Scientist: A tryptophan on a strand of the target, a secreted protein, lies at the heart of this site. The binder is a 65-residue minibinder.

The target sequence is: MVRPILFSTLLAASMLQMSASASVDYNIAKGLAPLAKDQSIKKLQSFKGDFRILGSKIYTSDEQAKFSPIDYAVSWGLFAEPEIARHISVNQYDRFLNWKIDRLPVPAEQAMQMVSNMHIIPANPQIAKQIKHVKRGDLVRLKGELVEIKDRNLVWTSSLTPTDTGDGACELFRVSSIEWIERVKG

The starting design is: MSAEVYFEGKVSDDERLYFVRFKNGDDVYRYLYTARRQPDGRWVFTPDPGSGAPDDIDLENLKFR

This is the structural model for those sequences.
Amino acid sequence: MVRPILFSTLLAASMLQMSASASVDYNIAKGLAPLAKDQSIKKLQSFKGDFRILGSKIYTSDEQAKFSPIDYAVSWGLFAEPEIARHISVNQYDRFLNWKIDRLPVPAEQAMQMVSNMHIIPANPQIAKQIKHVKRGDLVRLKGELVEIKDRNLVWTSSLTPTDTGDGACELFRVSSIEWIERVKG
Amino acid sequence: MSAEVYFEGKVSDDERLYFVRFKNGDDVYRYLYTARRQPDGRWVFTPDPGSGAPDDIDLENLKFR
Repeated sequence: MVRPILFSTLLAASMLQMSASASVDYNIAKGLAPLAKDQSIKKLQSFKGDFRILGSKIYTSDEQAKFSPIDYAVSWGLFAEPEIARHISVNQYDRFLNWKIDRLPVPAEQAMQMVSNMHIIPANPQIAKQIKHVKRGDLVRLKGELVEIKDRNLVWTSSLTPTDTGDGACELFRVSSIEWIERVKG
Repeated sequence: MSAEVYFEGKVSDDERLYFVRFKNGDDVYRYLYTARRQPDGRWVFTPDPGSGAPDDIDLENLKFR
């Protein structure tokens, strides 16, 4: 199957559009806490987009929680449209995302390219406060970098392709900016 | 080896698509299945042709976690 070639071509176009606003300055920001001697956060690439929040889940006790206190289940493109997104149900557990849609408007493989689970790493304390306030239905503009984290024996690497349909389909996203484009009241 | 549905897409009342993740230690495999309802109400699950997907799994009893 030539999925890598098709995915790379589609991904390059999508990632260029998503990362092309070219703010390299947010690569300087440190994570939420100072890194220990045997820890590192390595930038893999700049990343940004407008994302529909389908759900969020706070994590406090797993090994990853010291870096990523919250996951976002998100959609973009066609699947961020309210009339599509409202048909999506999500379940987030153990850093996984399982999801279903009761009115599939496109082939499943295309749909899988427009929904993801993102592991959010706040770049500073102000972002750490803001990222916990998302609600299902919000449309948020996120900017930052996709990263790799090393901590002793833990190696945790972001997906770089929206066409990755496995456990590696999750972005590990160090967020330096969040802006509500659409906000659900309540 | 364990198996879990991580995507369910309803195409129609009689057709659904499933992505299933199979775990064997640290290895993870992912396959697409088509589920089609028969006139008698039973669901028939068909693995994605040529993918190597297991065909001996009782997908009717799998649920979203």

Colleague: All the structures and outcomes we discuss are computed, and none is measured in an experiment. The binder's first strand pairs with the target strand carrying Trp99, while its second and third strands and its tail add side-chain contacts.

Scientist: What happens with Tyr6Ala in the first strand and Phe64Trp in the tail?

Colleague: That variant is predicted to bind better, and it becomes the working design. Ala6 gives up the tyrosine's contacts with target Asn98 and Met112 but keeps the backbone hydrogen bond to Trp99. Trp64 lies against target Asn98, Trp99 and Lys100, as the phenylalanine does. Its larger ring may cover that surface more fully, but neither mutation can take the credit alone.

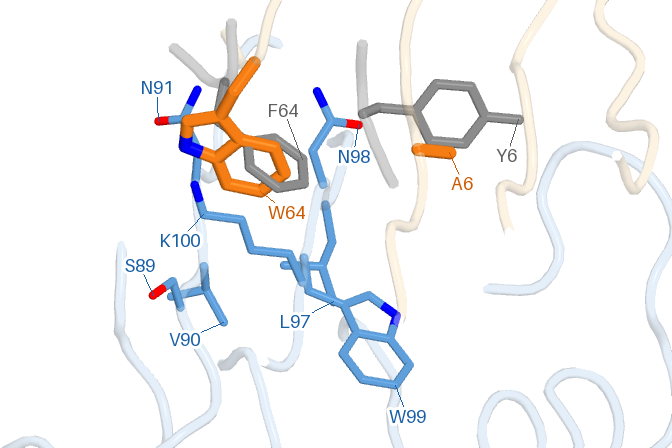
Phe64Trp and Tyr6Ala near target Asn98, Trp99 and Lys100, with old side chains gray, new ones orange and target residues blue. Only one of the repeated predictions is pictured each time, with dashes for its possible hydrogen bonds; the text follows the consensus of the predictions, so the two can differ.

Scientist: And Leu17Val, in the second strand?

Colleague: Computed binding goes up, so the valine stays. Both side chains touch target Leu104 and Ala108, which leaves the gain unexplained by contacts. Valine's general preference for strands may contribute.

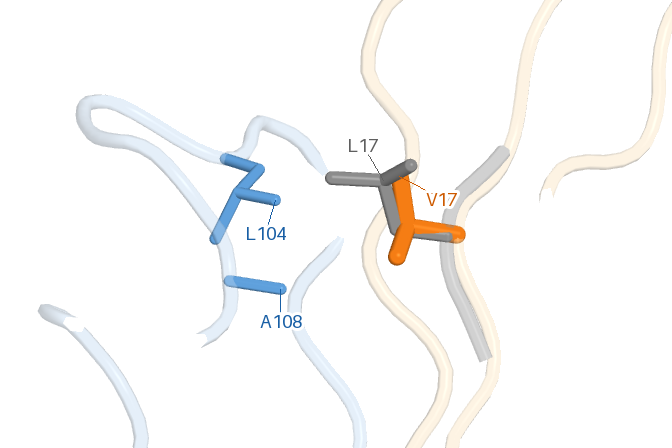
Leu17Val beside target Leu104 and Ala108.

Scientist: How about Phe7Leu with Lys10Arg, both in the first strand?

Colleague: The pair is expected to reduce affinity and is dropped. Phe7 reaches a hydrophobic patch of target Trp99, Ile101, Leu104 and Met112, whereas leucine reaches only Trp99 and Met112. Arg10 keeps the lysine's backbone bonds to target Ile101 and Leu104 and its contact with Asp102. Poorer filling of the patch is a plausible cause, though the arginine could also matter.

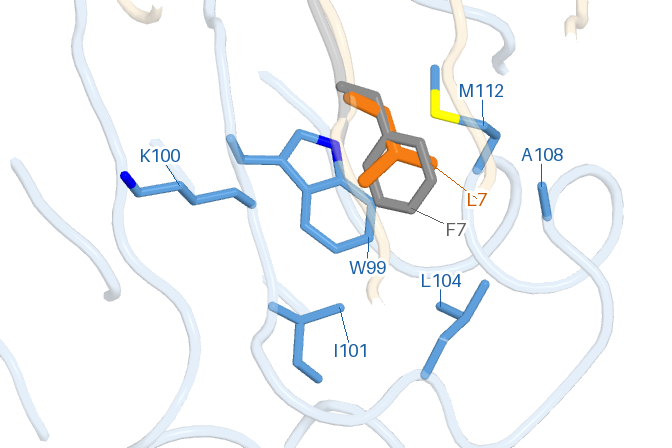
Phe7Leu among target Trp99, Ile101, Leu104 and Met112.

Scientist: What does Phe19Leu do in the second strand?

Colleague: Predicted binding is about the same, and the working design is unchanged. Leucine loses the ring's contact with Ala108 on the target helix but still meets Met112. That suggests an aromatic ring is dispensable here.

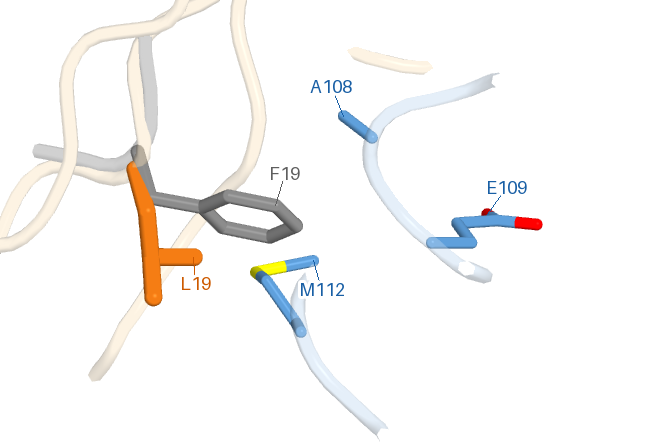
Phe19Leu facing target Ala108, Glu109 and Met112.

Scientist: What about Arg30Ser, in the third strand?

Colleague: It is predicted to boost binding and is carried forward. The arginine hydrogen-bonds to the backbone of target Thr165, while serine bonds to Asp167 in the same loop. Binder Leu32 also gains contact with target Glu109 and Met112, although binder Phe19 loses target Ala108. A short polar side chain may let this strand settle more comfortably against the target.

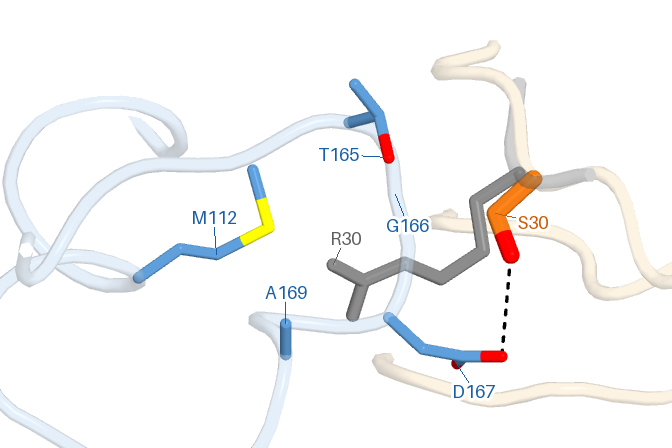
Arg30Ser by target Thr165, Gly166 and Asp167.

Scientist: And Arg21Met, in the second strand?

Colleague: Computed binding goes down sharply, so the arginine stays. Arg21 forms a salt bridge with target Asp167, hydrogen-bonds to Asn98 and the Leu97 backbone, and rests against Phe96. Methionine only grazes Asp167. Binder Lys23 and Val28 also lose target Phe96, and Lys23 loses its bond to target Tyr93. A new salt bridge from binder Arg65 to target Asp94 evidently cannot compensate. The site seems to need arginine's charge and hydrogen-bond donors, which the methionine side chain lacks.

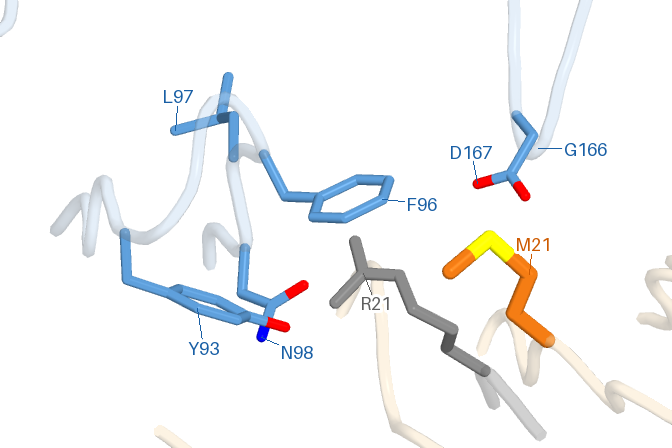
Arg21Met amid target Phe96, Leu97, Asn98 and Asp167.

Scientist: How does Phe7Ile fare?

Colleague: It is predicted to bind far worse and is set aside. Like leucine, isoleucine keeps target Trp99 and Met112 but misses Ile101 and Leu104. Elsewhere, binder Val5 loses its backbone bond to target Asn98, and binder Trp64 trades target Trp99 for Ser89 and Asn91. Since this mutation comes alone, it is firmer evidence that the patch favors phenylalanine's reach and flat shape over hydrophobicity alone.

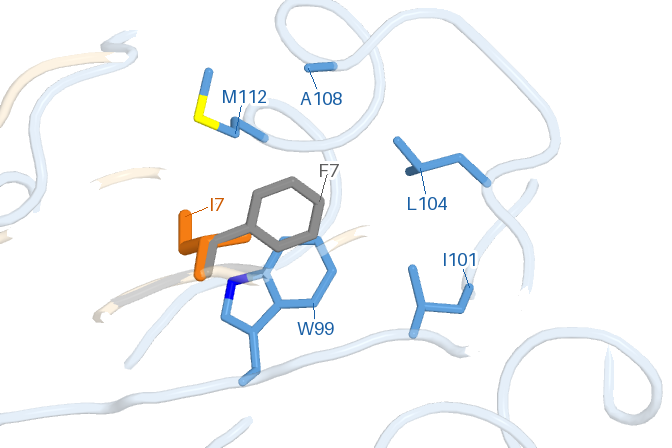
Phe7Ile with target Trp99, Ile101, Leu104 and Met112.

Scientist: Next door in the first strand, what about Glu8Trp?

Colleague: That is expected to reduce affinity greatly, and Glu8 remains. The backbone bonds to target Trp99 and Ile101 persist, and the new ring touches Lys100, while binder Trp64 loses target Asn98. These small changes hardly explain so large a drop. Perhaps a negative charge suits the neighborhood of Lys100, or the bulky ring disturbs the binder's tail.

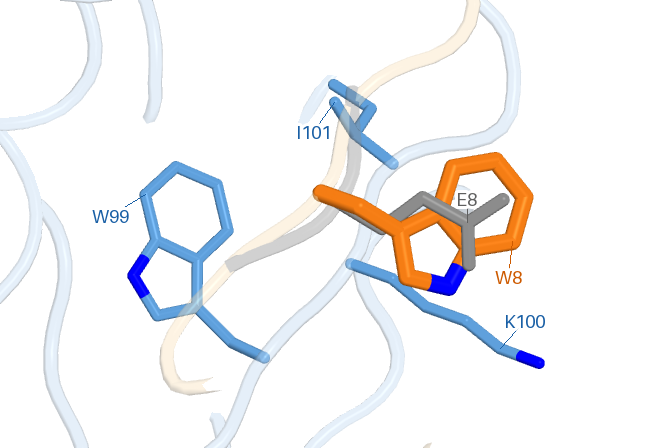
Glu8Trp alongside target Trp99, Lys100 and Ile101.

Scientist: And Lys10Phe, further along that strand?

Colleague: This variant is predicted to bind much worse, so it is not kept. Both residues make backbone bonds to target Ile101 and Leu104 and touch Asp102, so the contacts offer no explanation. One possibility is that a flexible, positive side chain suits the acidic Asp102 better than a hydrophobic ring does.

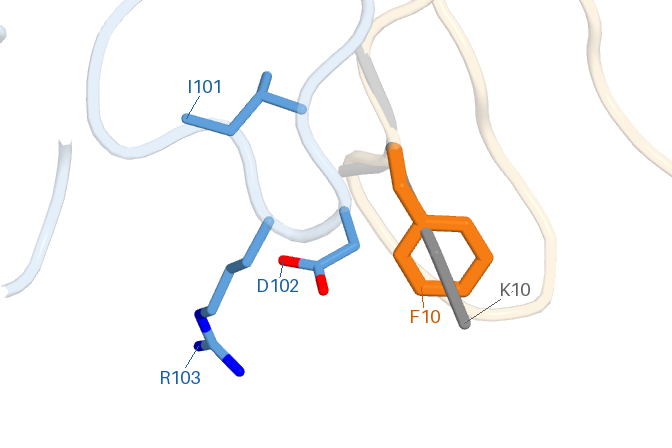
Lys10Phe near target Ile101, Asp102 and Arg103.

Scientist: What comes of combining Phe19Tyr and Arg21His?

Colleague: Together they are predicted to diminish binding severely, and neither is retained. The binder shifts on the target. Tyr19 keeps target Met112 and exchanges Gly166 for Thr165. His21 loses the arginine's whole network and merely brushes target Ile5, while binder Lys23 and Val28 again leave target Phe96. The resemblance to Arg21Met points toward the shorter, mostly neutral histidine, without clearing the tyrosine.

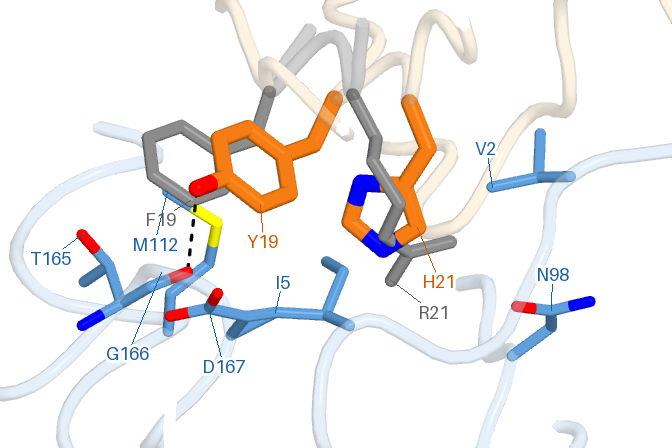
Phe19Tyr and Arg21His with target Ile5, Asn98, Met112, Thr165 and Asp167.

Scientist: What about Phe19Leu together with Tyr29Arg in the third strand?

Colleague: The combination is expected to enhance affinity, and both mutations join the working design. Leu19 keeps target Met112 and lets go of Gly166, while binder Ser30 now also nestles against target Asp167. Neither tyrosine nor arginine at position 29 has a lasting contact with the target. Phe19Leu alone is about neutral, but in a design that still has Arg30, so the source of this gain is uncertain.

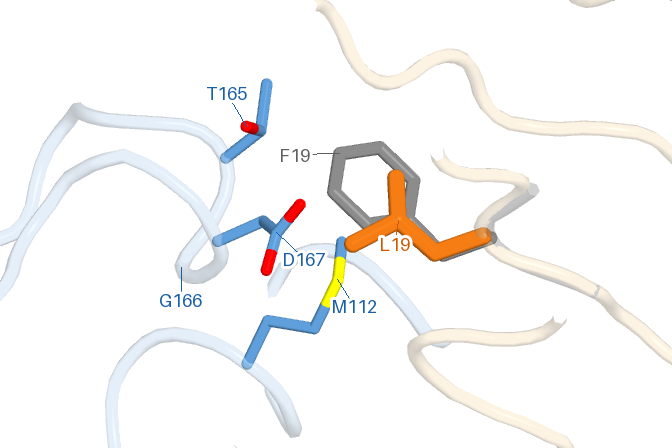
Phe19Leu near target Met112, Gly166 and Asp167.

Scientist: And Val5Leu in the first strand, with Arg65Tyr at the end of the tail?

Colleague: Computed binding goes down, so both are left behind. Leu5 keeps the backbone bond to target Asn98. Tyr65 keeps the backbone bond to target Asn91, but leans on that residue instead of Tyr93. Arginine can interact favorably with an aromatic ring, so leaving Tyr93 may be the cost, although the two mutations are not separated.

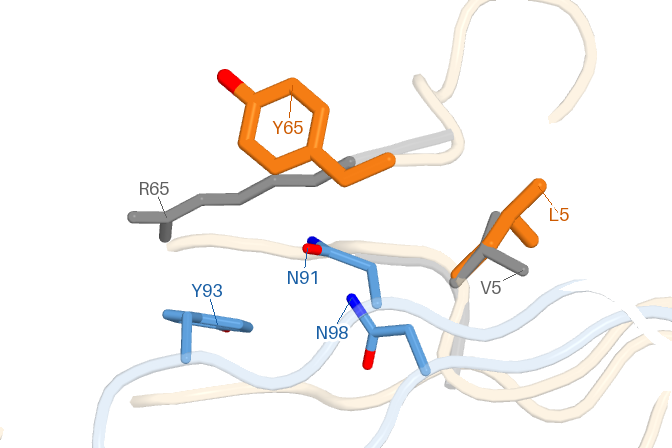
Arg65Tyr and Val5Leu beside target Asn91, Tyr93 and Asn98.

Scientist: What does Ala6Lys do?

Colleague: It is predicted to diminish binding, and alanine stays. Lysine preserves the backbone bond to target Trp99, and adds a salt bridge to Asp167 and hydrogen bonds to the Thr165 and Gly166 backbones. However, binder Ser30 fits less closely against target Asp167, binder Lys23 loses its bond to target Tyr93, and binder Val28 leaves target Phe96. The new bonds may not repay those losses and the cost of stripping water from a charge, especially as binder Arg21 already pairs with that aspartate.

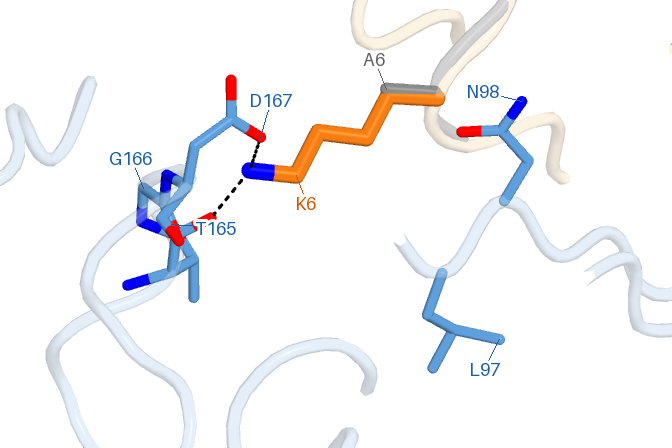
Ala6Lys near target Thr165, Gly166 and Asp167, with the old binder laid onto the new pose.

Scientist: How about Val5Gln with Phe7Leu?

Colleague: A large fall in computed binding rules that variant out. Gln5 replaces the backbone bond to target Asn98 with contacts to Leu97, Trp99 and Met112, hydrogen-bonding to Trp99 and the Val115 backbone. Leu7 keeps target Trp99 but trades Ile101 for Ala108 and Met112. The binder shifts, parting its Glu4 from target Tyr93, its Val17 from Ala108 and its Arg21 from Phe96. The new contacts seem to come at the expense of a better overall fit.

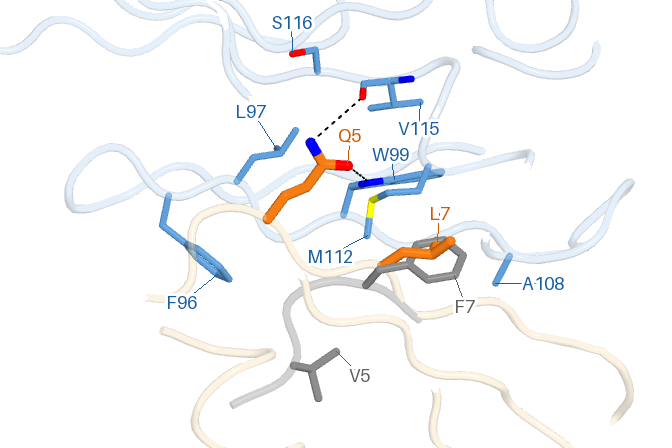
Phe7Leu and Val5Gln among target Leu97, Trp99, Ala108, Met112 and Val115.

Scientist: And Leu32Pro, in the third strand?

Colleague: Expected affinity is essentially unchanged, and the working design keeps leucine. Proline gives up the contacts with target Glu109 and Met112, while binder Arg65 gains a hydrogen bond to target Tyr93. Proline often disrupts strands, so this position appears tolerant, or the new bond offsets the loss.

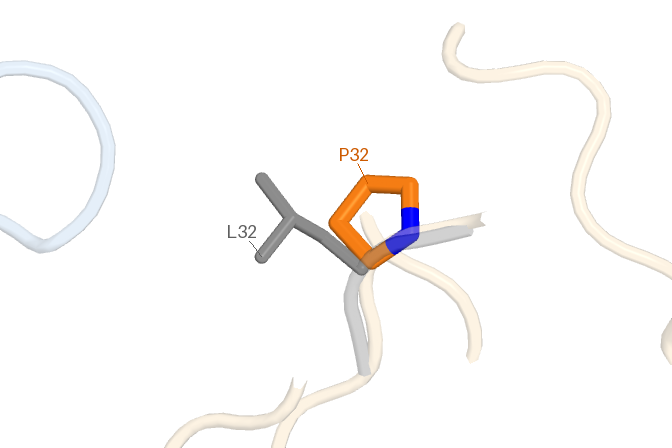
Leu32Pro with the old binder laid onto the new pose and no target residue close enough to draw.

Scientist: What happens with Phe7Trp and Arg21Leu?

Colleague: That variant is predicted to bind far worse and is discarded. Its placement on the target is too uncertain to describe contacts. Leucine cannot supply Arg21's salt bridge or side-chain hydrogen bonds, and tryptophan may be too large for Phe7's place by target Trp99 and Ile101, but their separate effects are unknown.

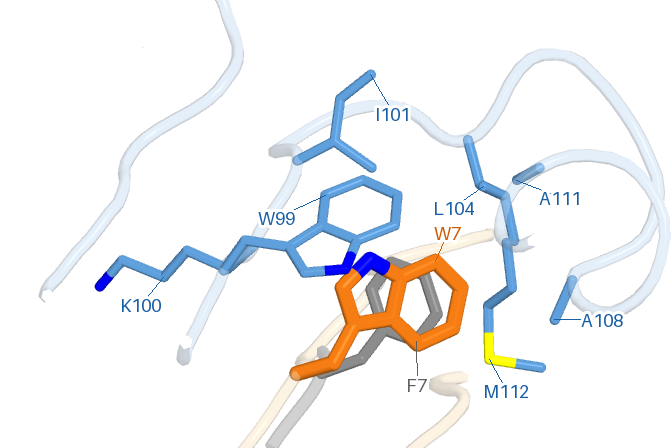
Phe7Trp near target Trp99, Ile101, Leu104 and Met112, with the variant laid onto the earlier design's pose.

Scientist: Which design comes out best overall?

Colleague: It is the working design carrying Tyr6Ala, Leu17Val, Phe19Leu, Tyr29Arg, Arg30Ser and Phe64Trp. It is predicted to bind far better than the start, and its interface is modelled with confidence.

Its sequence is: MSAEVAFEGKVSDDERVYLVRFKNGDDVRSYLYTARRQPDGRWVFTPDPGSGAPDDIDLENLKWR

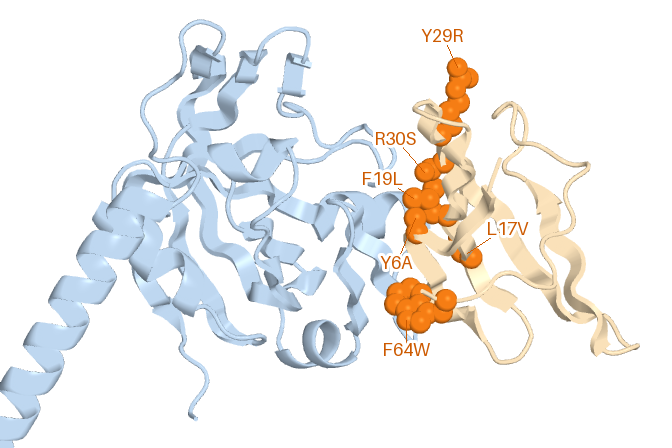
The whole final complex, with the target pale blue, the binder pale orange and side chains that differ from the start as orange spheres.

Scientist: So what does this target want from a binder?

Colleague: The predictions favor a strand whose backbone, at positions 6, 8 and 10, pairs with target Trp99, Ile101 and Leu104. They favor phenylalanine at binder position 7 for the hydrophobic patch, and arginine at 21 to link target Phe96, Leu97, Asn98 and Asp167. Around those, they prefer a compact valine at 17 against target Ala108 and a small polar serine at 30 beside target Asp167. Leucine suffices at 19 against target Met112, and alanine at 6 with tryptophan at 64 is favored as a pair.

They argue against aliphatic replacements for binder Phe7, uncharged replacements for Arg21, lysine at 6, and large aromatics in place of Glu8 or Lys10, even when backbone pairing survives. Added contacts are no guarantee of better predicted binding when they unsettle the ones already there.